Target, the 8-oxo-dGTP pyrophosphatase MutT (NUDIX family) from Alphaproteobacteria: MAPDTRYGRFDMKKVELGAGAPQETQSQFAALCYRSAGKDGVEILLITSRDTGRWIIPKGWPMKGRNGSETALREAFEEAGVEGKPAATPIGVYSYDKVLDNGALQPCIVSVFPVKVSKLRKKYPEVGQRTRRWFKPKKAAEKVNEEELRALLANFAPA

Starting design, a 63-residue minibinder: MTLEEVIRRFLERHPEYVEQLQKIFFEVFGDPGDDPELQRIQALLARARQEYQQEQQRRRRRQ

Here is the predicted structure of the unmutated complex.
Amino acid sequence: MAPDTRYGRFDMKKVELGAGAPQETQSQFAALCYRSAGKDGVEILLITSRDTGRWIIPKGWPMKGRNGSETALREAFEEAGVEGKPAATPIGVYSYDKVLDNGALQPCIVSVFPVKVSKLRKKYPEVGQRTRRWFKPKKAAEKVNEEELRALLANFAPA
Amino acid sequence: MTLEEVIRRFLERHPEYVEQLQKIFFEVFGDPGDDPELQRIQALLARARQEYQQEQQRRRRRQ
């Protein structure tokens, strides 16, 4: 939305945000990157976040000129070197609170798109900034913190 | 678990996100057309939004 900094009206809101007042909810798109693993299984790619080193799936903010699945694929390439084919339809959502510089919590709702991986590039924008690793679905679920994401990962099977 | 069930469970935990989720659903899918699952999800979101708004009205009257 348009920035509200134009009006100097929010010093009192800034103080209250640190006390747990809700932030405007923001939207992100994420890629559940997977590959075939042997006979009838799949593995899911996780990466570490740059901020905390927590295991997450690739995700990011909406991109001008891209829909949600295209955004998810682009983030998977930038953060993990993924080339592949995204599903057009999300399989679910999860929420998390992003901690802002002032300590306030920014709620985010993340739409999750499966991406069938055809290739992992060795060179890509964030190489060296994150660890990337394949996990079986239930193990991947154990690595992430968000309850809805854990369920999506644990129960994942490609269509 | 279907997408509809995923959405329902999410809203049980986060009823306050219903309006944002409705926007996301519209942006991703647009008009459900004749797709029965998308129609059910749109209806689910509309009912959840109405219930949330009614609950917010009750809170304001009590406060």
């Amino acid at each position: 939305m348009a920035p509200d900094t134009r009006y100097g009206r929010f010093d009192m809101k800034k103080v209250e945000l640190g006390a747990g007042a809700p932030q405007e909810t923001q939207s992100q798109f994420a890629a559940l990157c997977y590959r075939s693993a042997g006979k009838d299984g799949v593995e899911i790619l996780l990466i570490t976040s740059r901020d905390t080193g927590r295991w997450i799936i690739p995700k990011g903010w909406p991109m001008k000129g891209r829909n949600g699945s295209e955004t998810a694929l682009r983030e998977a390439f930038e953060e993990a070197g993924v080339e592949g084919k995204p599903a057009a339809t999300p399989i679910g959502v999860y929420s998390y609170d992003k901690v802002l510089d002032n300590g306030a919590l920014q709620p985010c709702i993340v739409s999750v798109f499966p991406v069938k991986v055809s290739k992992l590039r060795k060179k890509y924008p964030e190489v060296g900034q994150r660890t990337r690793r394949w996990f079986k679905p239930k193990k991947a679920a154990e690595k992430v913190n968000e309850e809805e994401l854990r369920a999506l990962l644990a129960n994942f099977a490609p269509a | 678990m279907t997408l509809e069930e995923v959405i329902r469970r999410f809203l049980e935990r986060h009823p306050e996100y219903v309006e944002q989720l409705q926007k996301i659903f519209f942006e991703v899918f647009g008009d459900p057309g004749d797709d029965p699952e998308l129609q059910r999800i749109q209806a689910l979101l509309a009912r959840a939004r109405q219930e949330y708004q009614q609950e917010q009205q009750r809170r304001r009257r009590r406060q």

The site centred on the target's strands, mainly I91 to S95, P107 to F113 and S27. Around them lay loop residues T25, T89 and P90 and a helix carrying E147 and E148. The binder covered this surface with its first two helices. All structures and outcomes here came from computation, not measurement, and real binding may differ.

Each trial mutated the parent, meaning the best design up to that point, and was compared with it. Mutations always refer to the binder.

## Trial 1: F10S

F10S made predicted binding much weaker. In helix 1 of the parent, F10 lay against target V93, Y94, S95, I109 and E148, spanning the strands and the adjacent helix. With serine, the model could not place the binder reliably. A small polar side chain probably left too much of this patch uncovered.

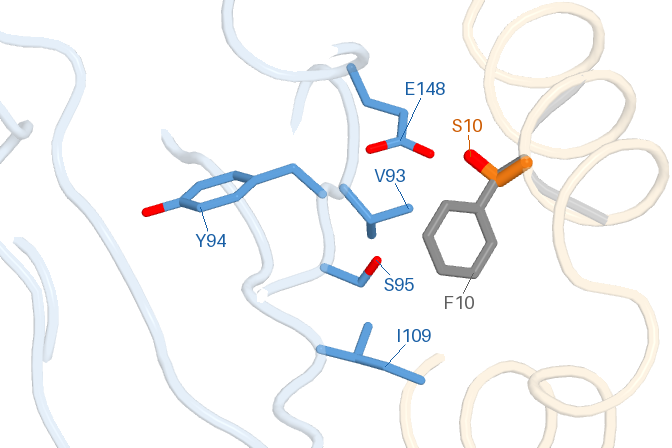
F10S overlaid on the parent's pose near target V93, Y94, S95, I109 and E148, with the old side chain gray, the new one orange and target residues blue. These views use one predicted model apiece and draw its polar contacts as dashes; some don't hold up in repeat predictions, and the text doesn't count them.

## Trial 2: L21R

L21R gave a far poorer predicted binder. L21, in helix 2, had rested on target V93, and the variant had no dependable docking position. Arginine likely brought a charge into a nonpolar spot with nothing to offset it.

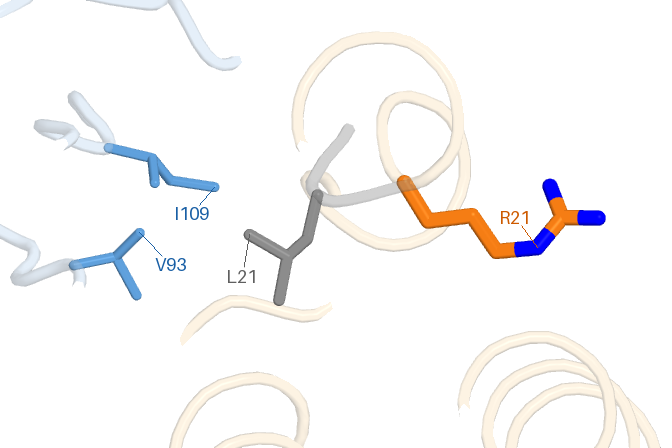
L21R superimposed on the parent's pose, beside target V93 and I109.

## Trial 3: Q20A

Q20A was expected to enhance affinity and became the parent. Q20, in helix 2, had touched target T25 and I109, whereas alanine reached only T25. Binder V28 also lost target F113. Lost contacts do not explain a gain, but a small side chain may have fitted more easily here, and alanine favors helices.

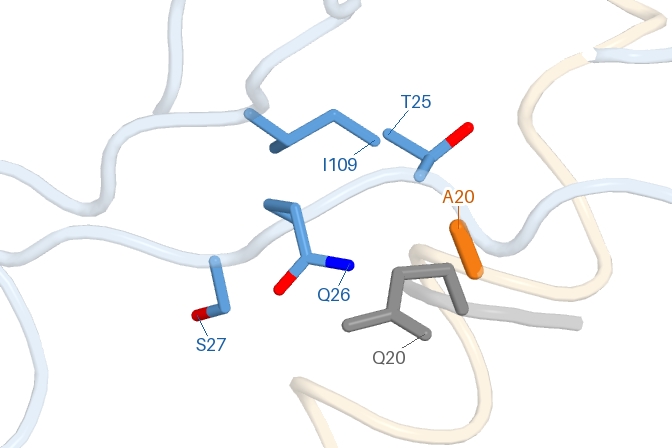
Q20A with target T25, Q26, S27 and I109.

## Trial 4: K23R

With K23R, predicted binding was stronger, and the mutation was kept. In helix 2, the lysine's salt bridge to target E24 gave way to a hydrogen bond from arginine to the backbone of target T25. Arginine's broader set of hydrogen-bond donors may have suited this loop.

Elsewhere, binder I7, L21 and V28 picked up target V93, I109 and S111, respectively. Binder V6 left target G92, and binder F10 and I24 left target I109.

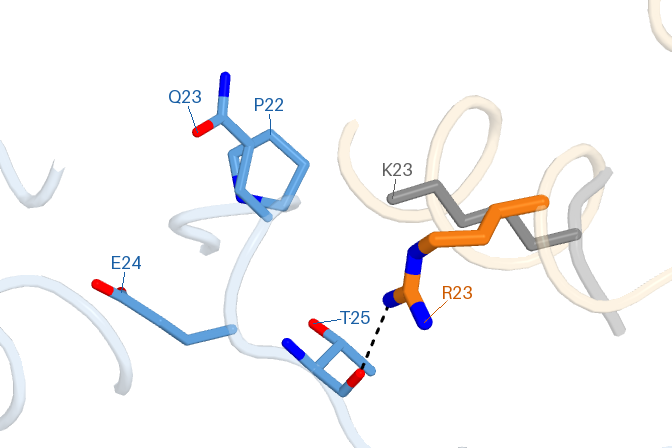
K23R beside target residues P22 to T25.

## Trial 5: I24Q

I24Q was less likely to bind, by the model, and was dropped. I24, in helix 2, had touched target S27. Glutamine hydrogen-bonded to target S27, S111 and the I109 backbone, and also lay against target F29.

However, binder L3, I7 and V28 lost target I91, V93 and S111, while new contacts formed with target T89, P90 and G92. This rearrangement may have cost more than the hydrogen bonds returned.

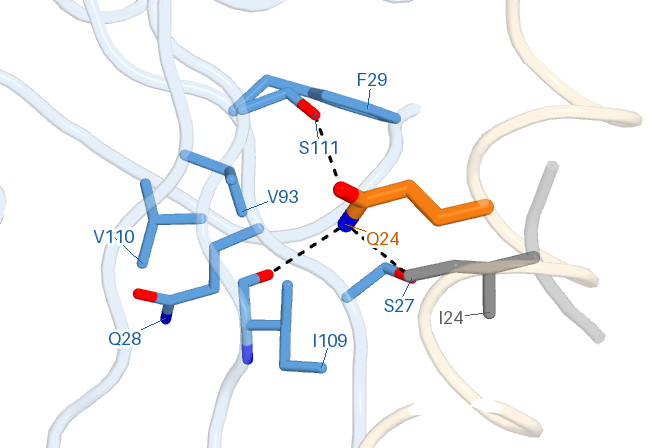
I24Q among target S27, Q28, F29, V93, I109, V110 and S111.

## Trial 6: F10V+L21S

F10V+L21S was predicted to be severely damaging. Binder F10 had covered target V93 to S95 and E148, and L21 had met target I109. With both shortened, no reliable complex emerged. The loss of nonpolar bulk was the likely cause, though the two effects could not be separated.

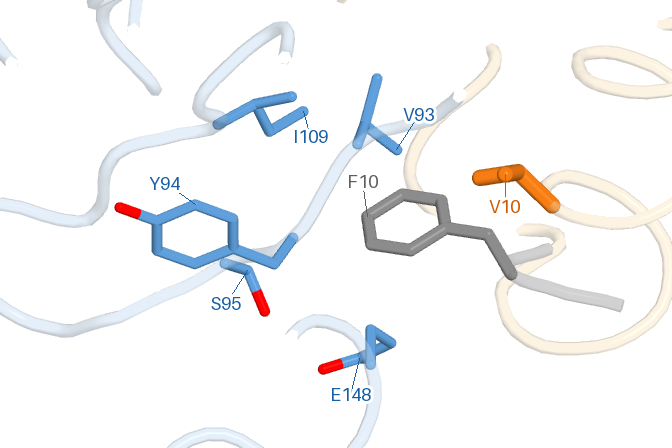
F10V with target V93, Y94, S95, I109 and E148.

## Trial 7: E19N+F29L

E19N+F29L was expected to reduce affinity. Position 19 in helix 2 had no consistent target contact as either residue. Binder F29, further along that helix, had leaned on target P90, but leucine only grazed T89 and P90.

The binder shifted, gaining contacts at target P90 through L3 and F25 but losing those made by I7, L21 and V28. An aromatic ring may sit better against proline, although E19N could also have contributed.

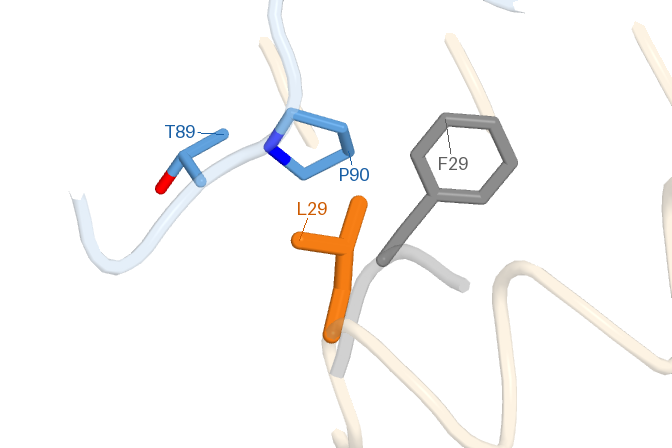
F29L next to target T89 and P90.

## Trial 8: Y17H+V28I

Y17H+V28I was a better predicted binder and became the parent. Both positions lay in helix 2. Y17 had touched target T25, S95, P107 and I109, while the smaller histidine kept only I109. V28 had met target S111, and the longer isoleucine reached target F29 and P90 instead.

Binder F10 and I24 regained target I109, and binder F25 met target V93. Closer nonpolar packing may have been the benefit, but neither mutation was tested alone.

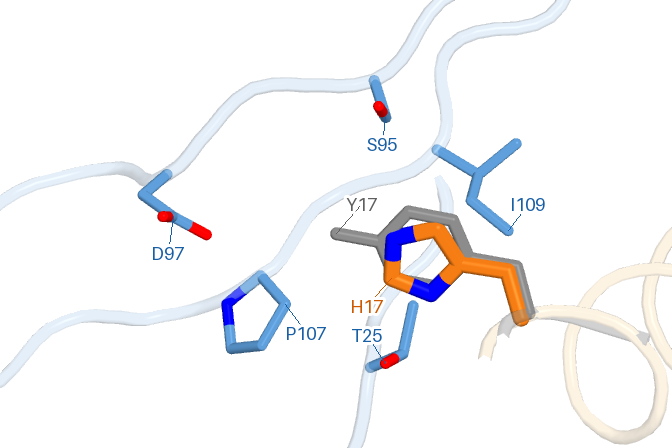
Y17H with target T25, S95, D97, P107 and I109.

## Trial 9: L21M+R23H

Predicted binding was much weaker for L21M+R23H. Methionine kept the leucine's contact with target I109 and added V93, though binder I7 and F25 lost V93. R23 had by then both a salt bridge to target E24 and a hydrogen bond to the T25 backbone, and histidine held neither.

Being shorter and mostly uncharged, histidine was probably a poor partner for that loop. Methionine may have shared the blame by disturbing nearby packing.

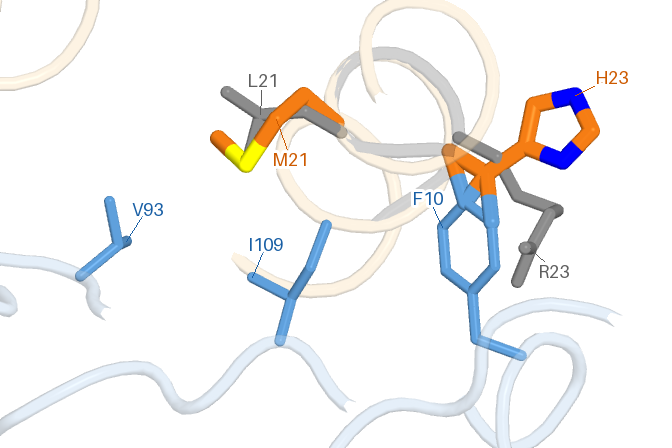
L21M+R23H with target F10, V93 and I109, the parent overlaid on the variant's pose.

## Trial 10: F10M+I28L

F10M+I28L was far less likely to bind, by the model. M10 retained most of the phenylalanine's neighbours but lost target I109, and L28 kept target P90 but lost target F29. Binder H14 also lost its hydrogen bond to target E148, and I7 and F25 lost target V93, despite new contacts from M1, L3 and V6. Both replacements were hydrophobic, which suggested that shape mattered at one or both positions.

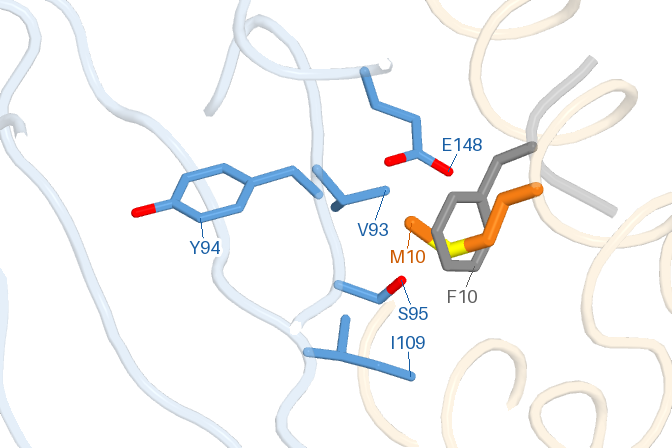
F10M against target V93, Y94, S95, I109 and E148.

## Trial 11: F10R

F10R was expected to reduce affinity sharply. The phenylalanine's contacts across target V93 to S95, I109 and E148 gave way to an uncertain placement of the whole binder. Although arginine could in principle pair with E148, it apparently could not replace a flat, nonpolar ring.

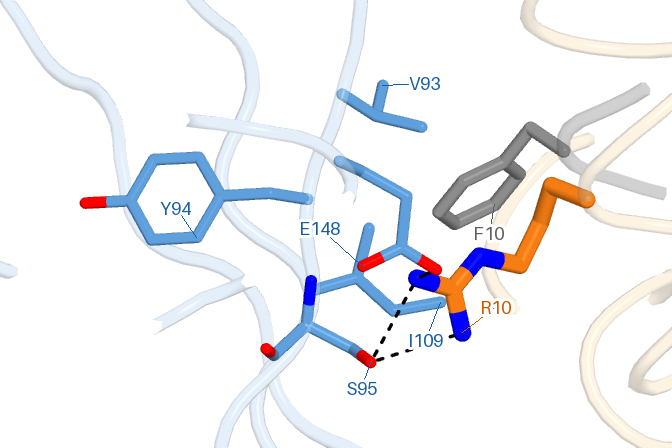
F10R near target V93, Y94, S95, I109 and E148.

## Trial 12: R13I+H14V

R13I+H14V produced a much poorer predicted binder. R13, in helix 1, had lain against target E147 and formed a salt bridge with E148. H14, in the following loop, had hydrogen-bonded to E148. The model found no convincing arrangement for the variant, plausibly because nonpolar side chains left the acidic patch without partners.

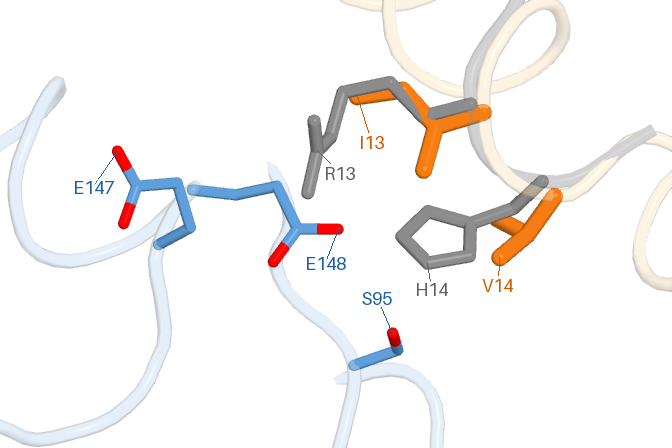
R13I+H14V with target S95, E147 and E148.

## Trial 13: L3I+L21H

L3I+L21H was predicted to be highly damaging. L3, near the start of helix 1, had touched target I91, and L21 had touched target I109. The variant could not be docked with any certainty. A polar ring at 21 may have suited the hydrophobic strand surface poorly, but the effect of L3I remained unresolved.

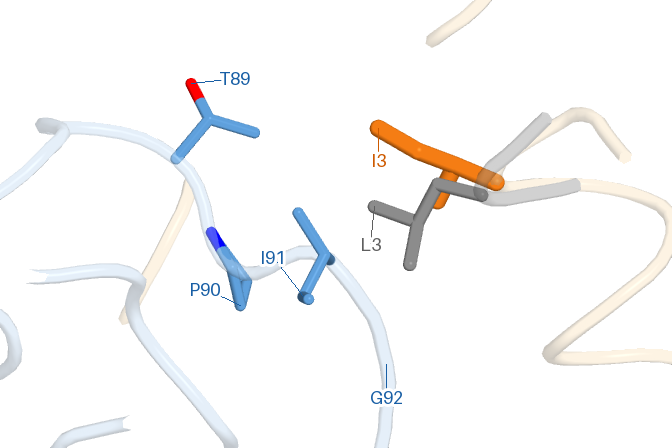
L3I overlaid on the parent's pose, by target T89, P90, I91 and G92.

## Trial 14: R13N+F29A

R13N+F29A greatly weakened predicted binding. Asparagine only brushed target E148, where arginine had made a salt bridge and also touched E147. Alanine no longer reached target T89 and P90 as binder F29 had, and binder F25 lost target V93. The pair probably loosened opposite edges of the interface at once.

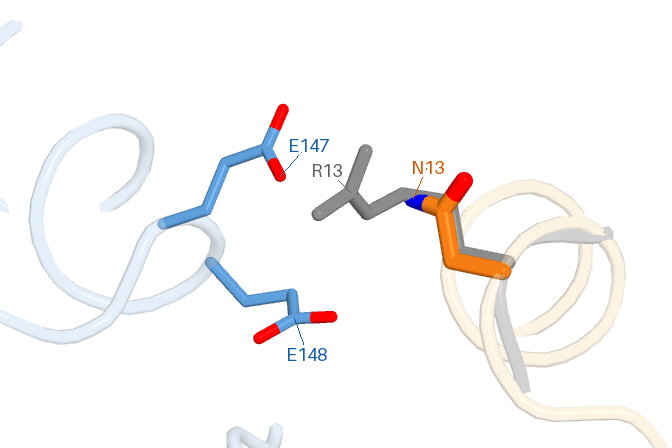
R13N beside target E147 and E148.

## Trial 15: V6R+I24Q

V6R+I24Q was predicted to be advantageous and was carried forward. V6, in helix 1, had only skimmed target I91 to V93. Arginine hydrogen-bonded to the backbone of target I91 and reached L152.

Q24 kept the isoleucine's contacts with target S27 and I109, added target F29, and hydrogen-bonded to S111 and the backbones of Q28 and I109. Binder H17 gained a hydrogen bond to target T25 and A20 met target I109, while F25 lost target V93.

I24Q alone had lowered predicted affinity in trial 5. The difference could have come from V6R, from the intervening Y17H+V28I, or from both.

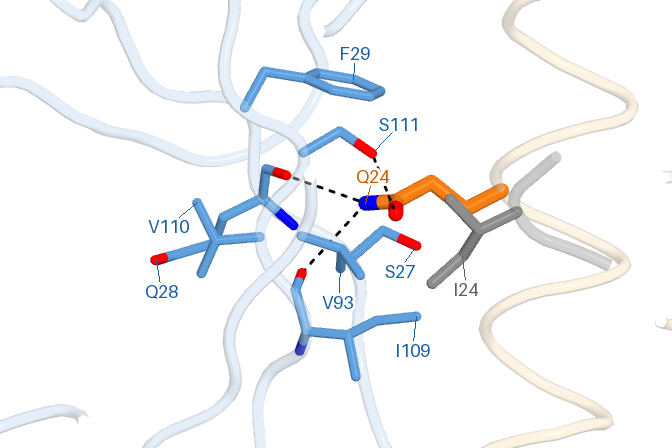
I24Q with target S27, Q28, F29, V93, I109, V110 and S111.

## Trial 16: I28D

I28D was a poorer predicted binder. Isoleucine had nestled against target F29, P90 and F113. Aspartate kept only F29 of these and hydrogen-bonded to the backbone of target G68. Binder I7, R13 and Q24 also lost some packing. The new bond probably did not repay the cost of putting a charge in a hydrophobic patch.

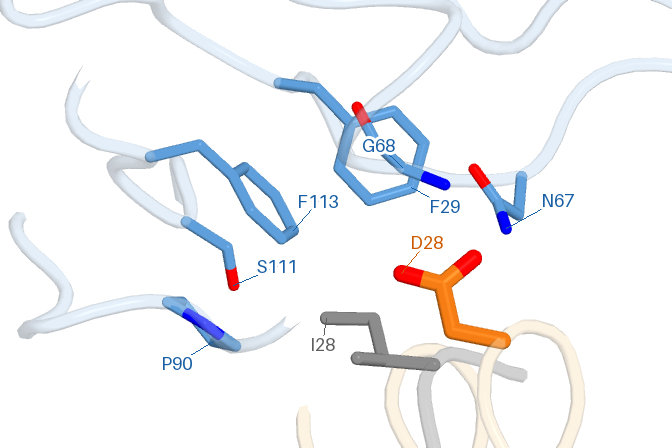
I28D among target F29, N67, G68, P90, S111 and F113.

## Trial 17: Q24L

By the model, Q24L made binding less likely. Leucine still touched target F29 and I109, but lost S27 and could not hydrogen-bond to S111 or the strand backbones. Binder H14 gained a hydrogen bond to target S95. The result suggested that glutamine's polar contacts were useful in this parent.

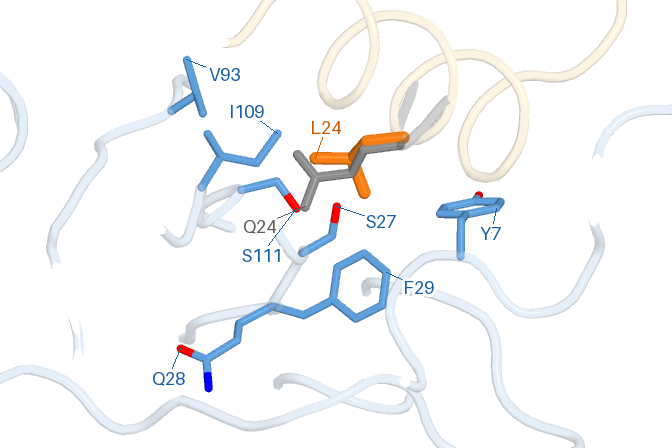
Q24L with target Y7, S27, Q28, F29, V93, I109 and S111.

## Trial 18: A20L

A20L was expected to cut affinity substantially. Leucine kept the alanine's contacts with target T25 and I109 and added Q26, and binder H14 bonded to target S95. But binder R23 lost its salt bridge to target E24, Q24 its bond to the target Q28 backbone, and I7 its contact with target V93. Together with trial 3, this suggested that a larger side chain at 20 kept helix 2 from seating well.

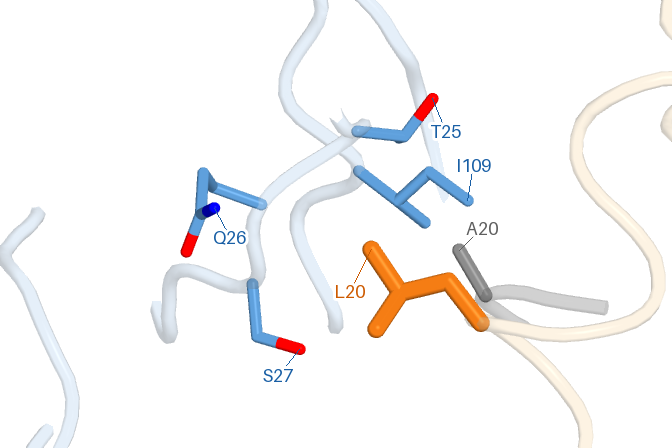
A20L beside target T25, Q26, S27 and I109.

## Final design and what the target favored

The best design came from trial 15 and carried V6R+Y17H+Q20A+K23R+I24Q+V28I. It was a far better predicted binder than the start, with a confidently modelled interface.

Final sequence: MTLEERIRRFLERHPEHVEALQRQFFEIFGDPGDDPELQRIQALLARARQEYQQEQQRRRRRQ

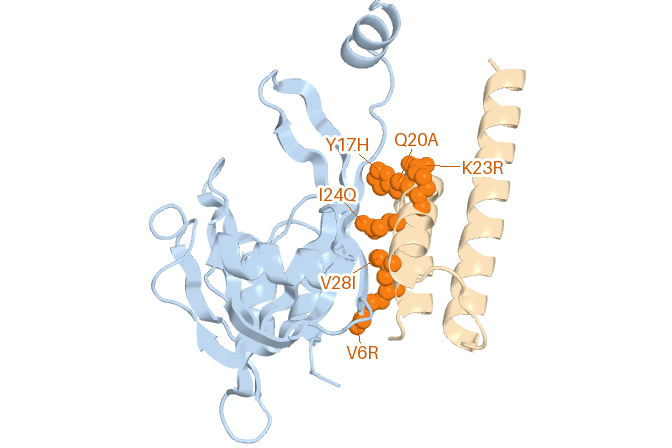
The final complex, with the target pale blue, the binder pale orange and side chains that differ from the start as orange spheres.

The predictions favored a hydrophobic centre over target V93 and I109, built from binder F10 and L21. Every variant that replaced either fared much worse, although only F10S, F10R and L21R were tested singly. Near target F29, P90 and F113, they favored isoleucine at binder position 28, and probably an aromatic ring at 29 against target T89 and P90.

Around that centre, the model preferred specific polar partners: R13 and H14 for target E148, and R23 for the loop at target E24 and T25. Q24 suited target S111 and the neighbouring backbone, but only in the later background. R6 and H17 belonged to improved designs without being tested alone.

The changes to avoid, on these predictions, were charges at binder positions 10, 21 or 28, bulk beyond alanine at 20, and loss of the polar partners facing the target's glutamates.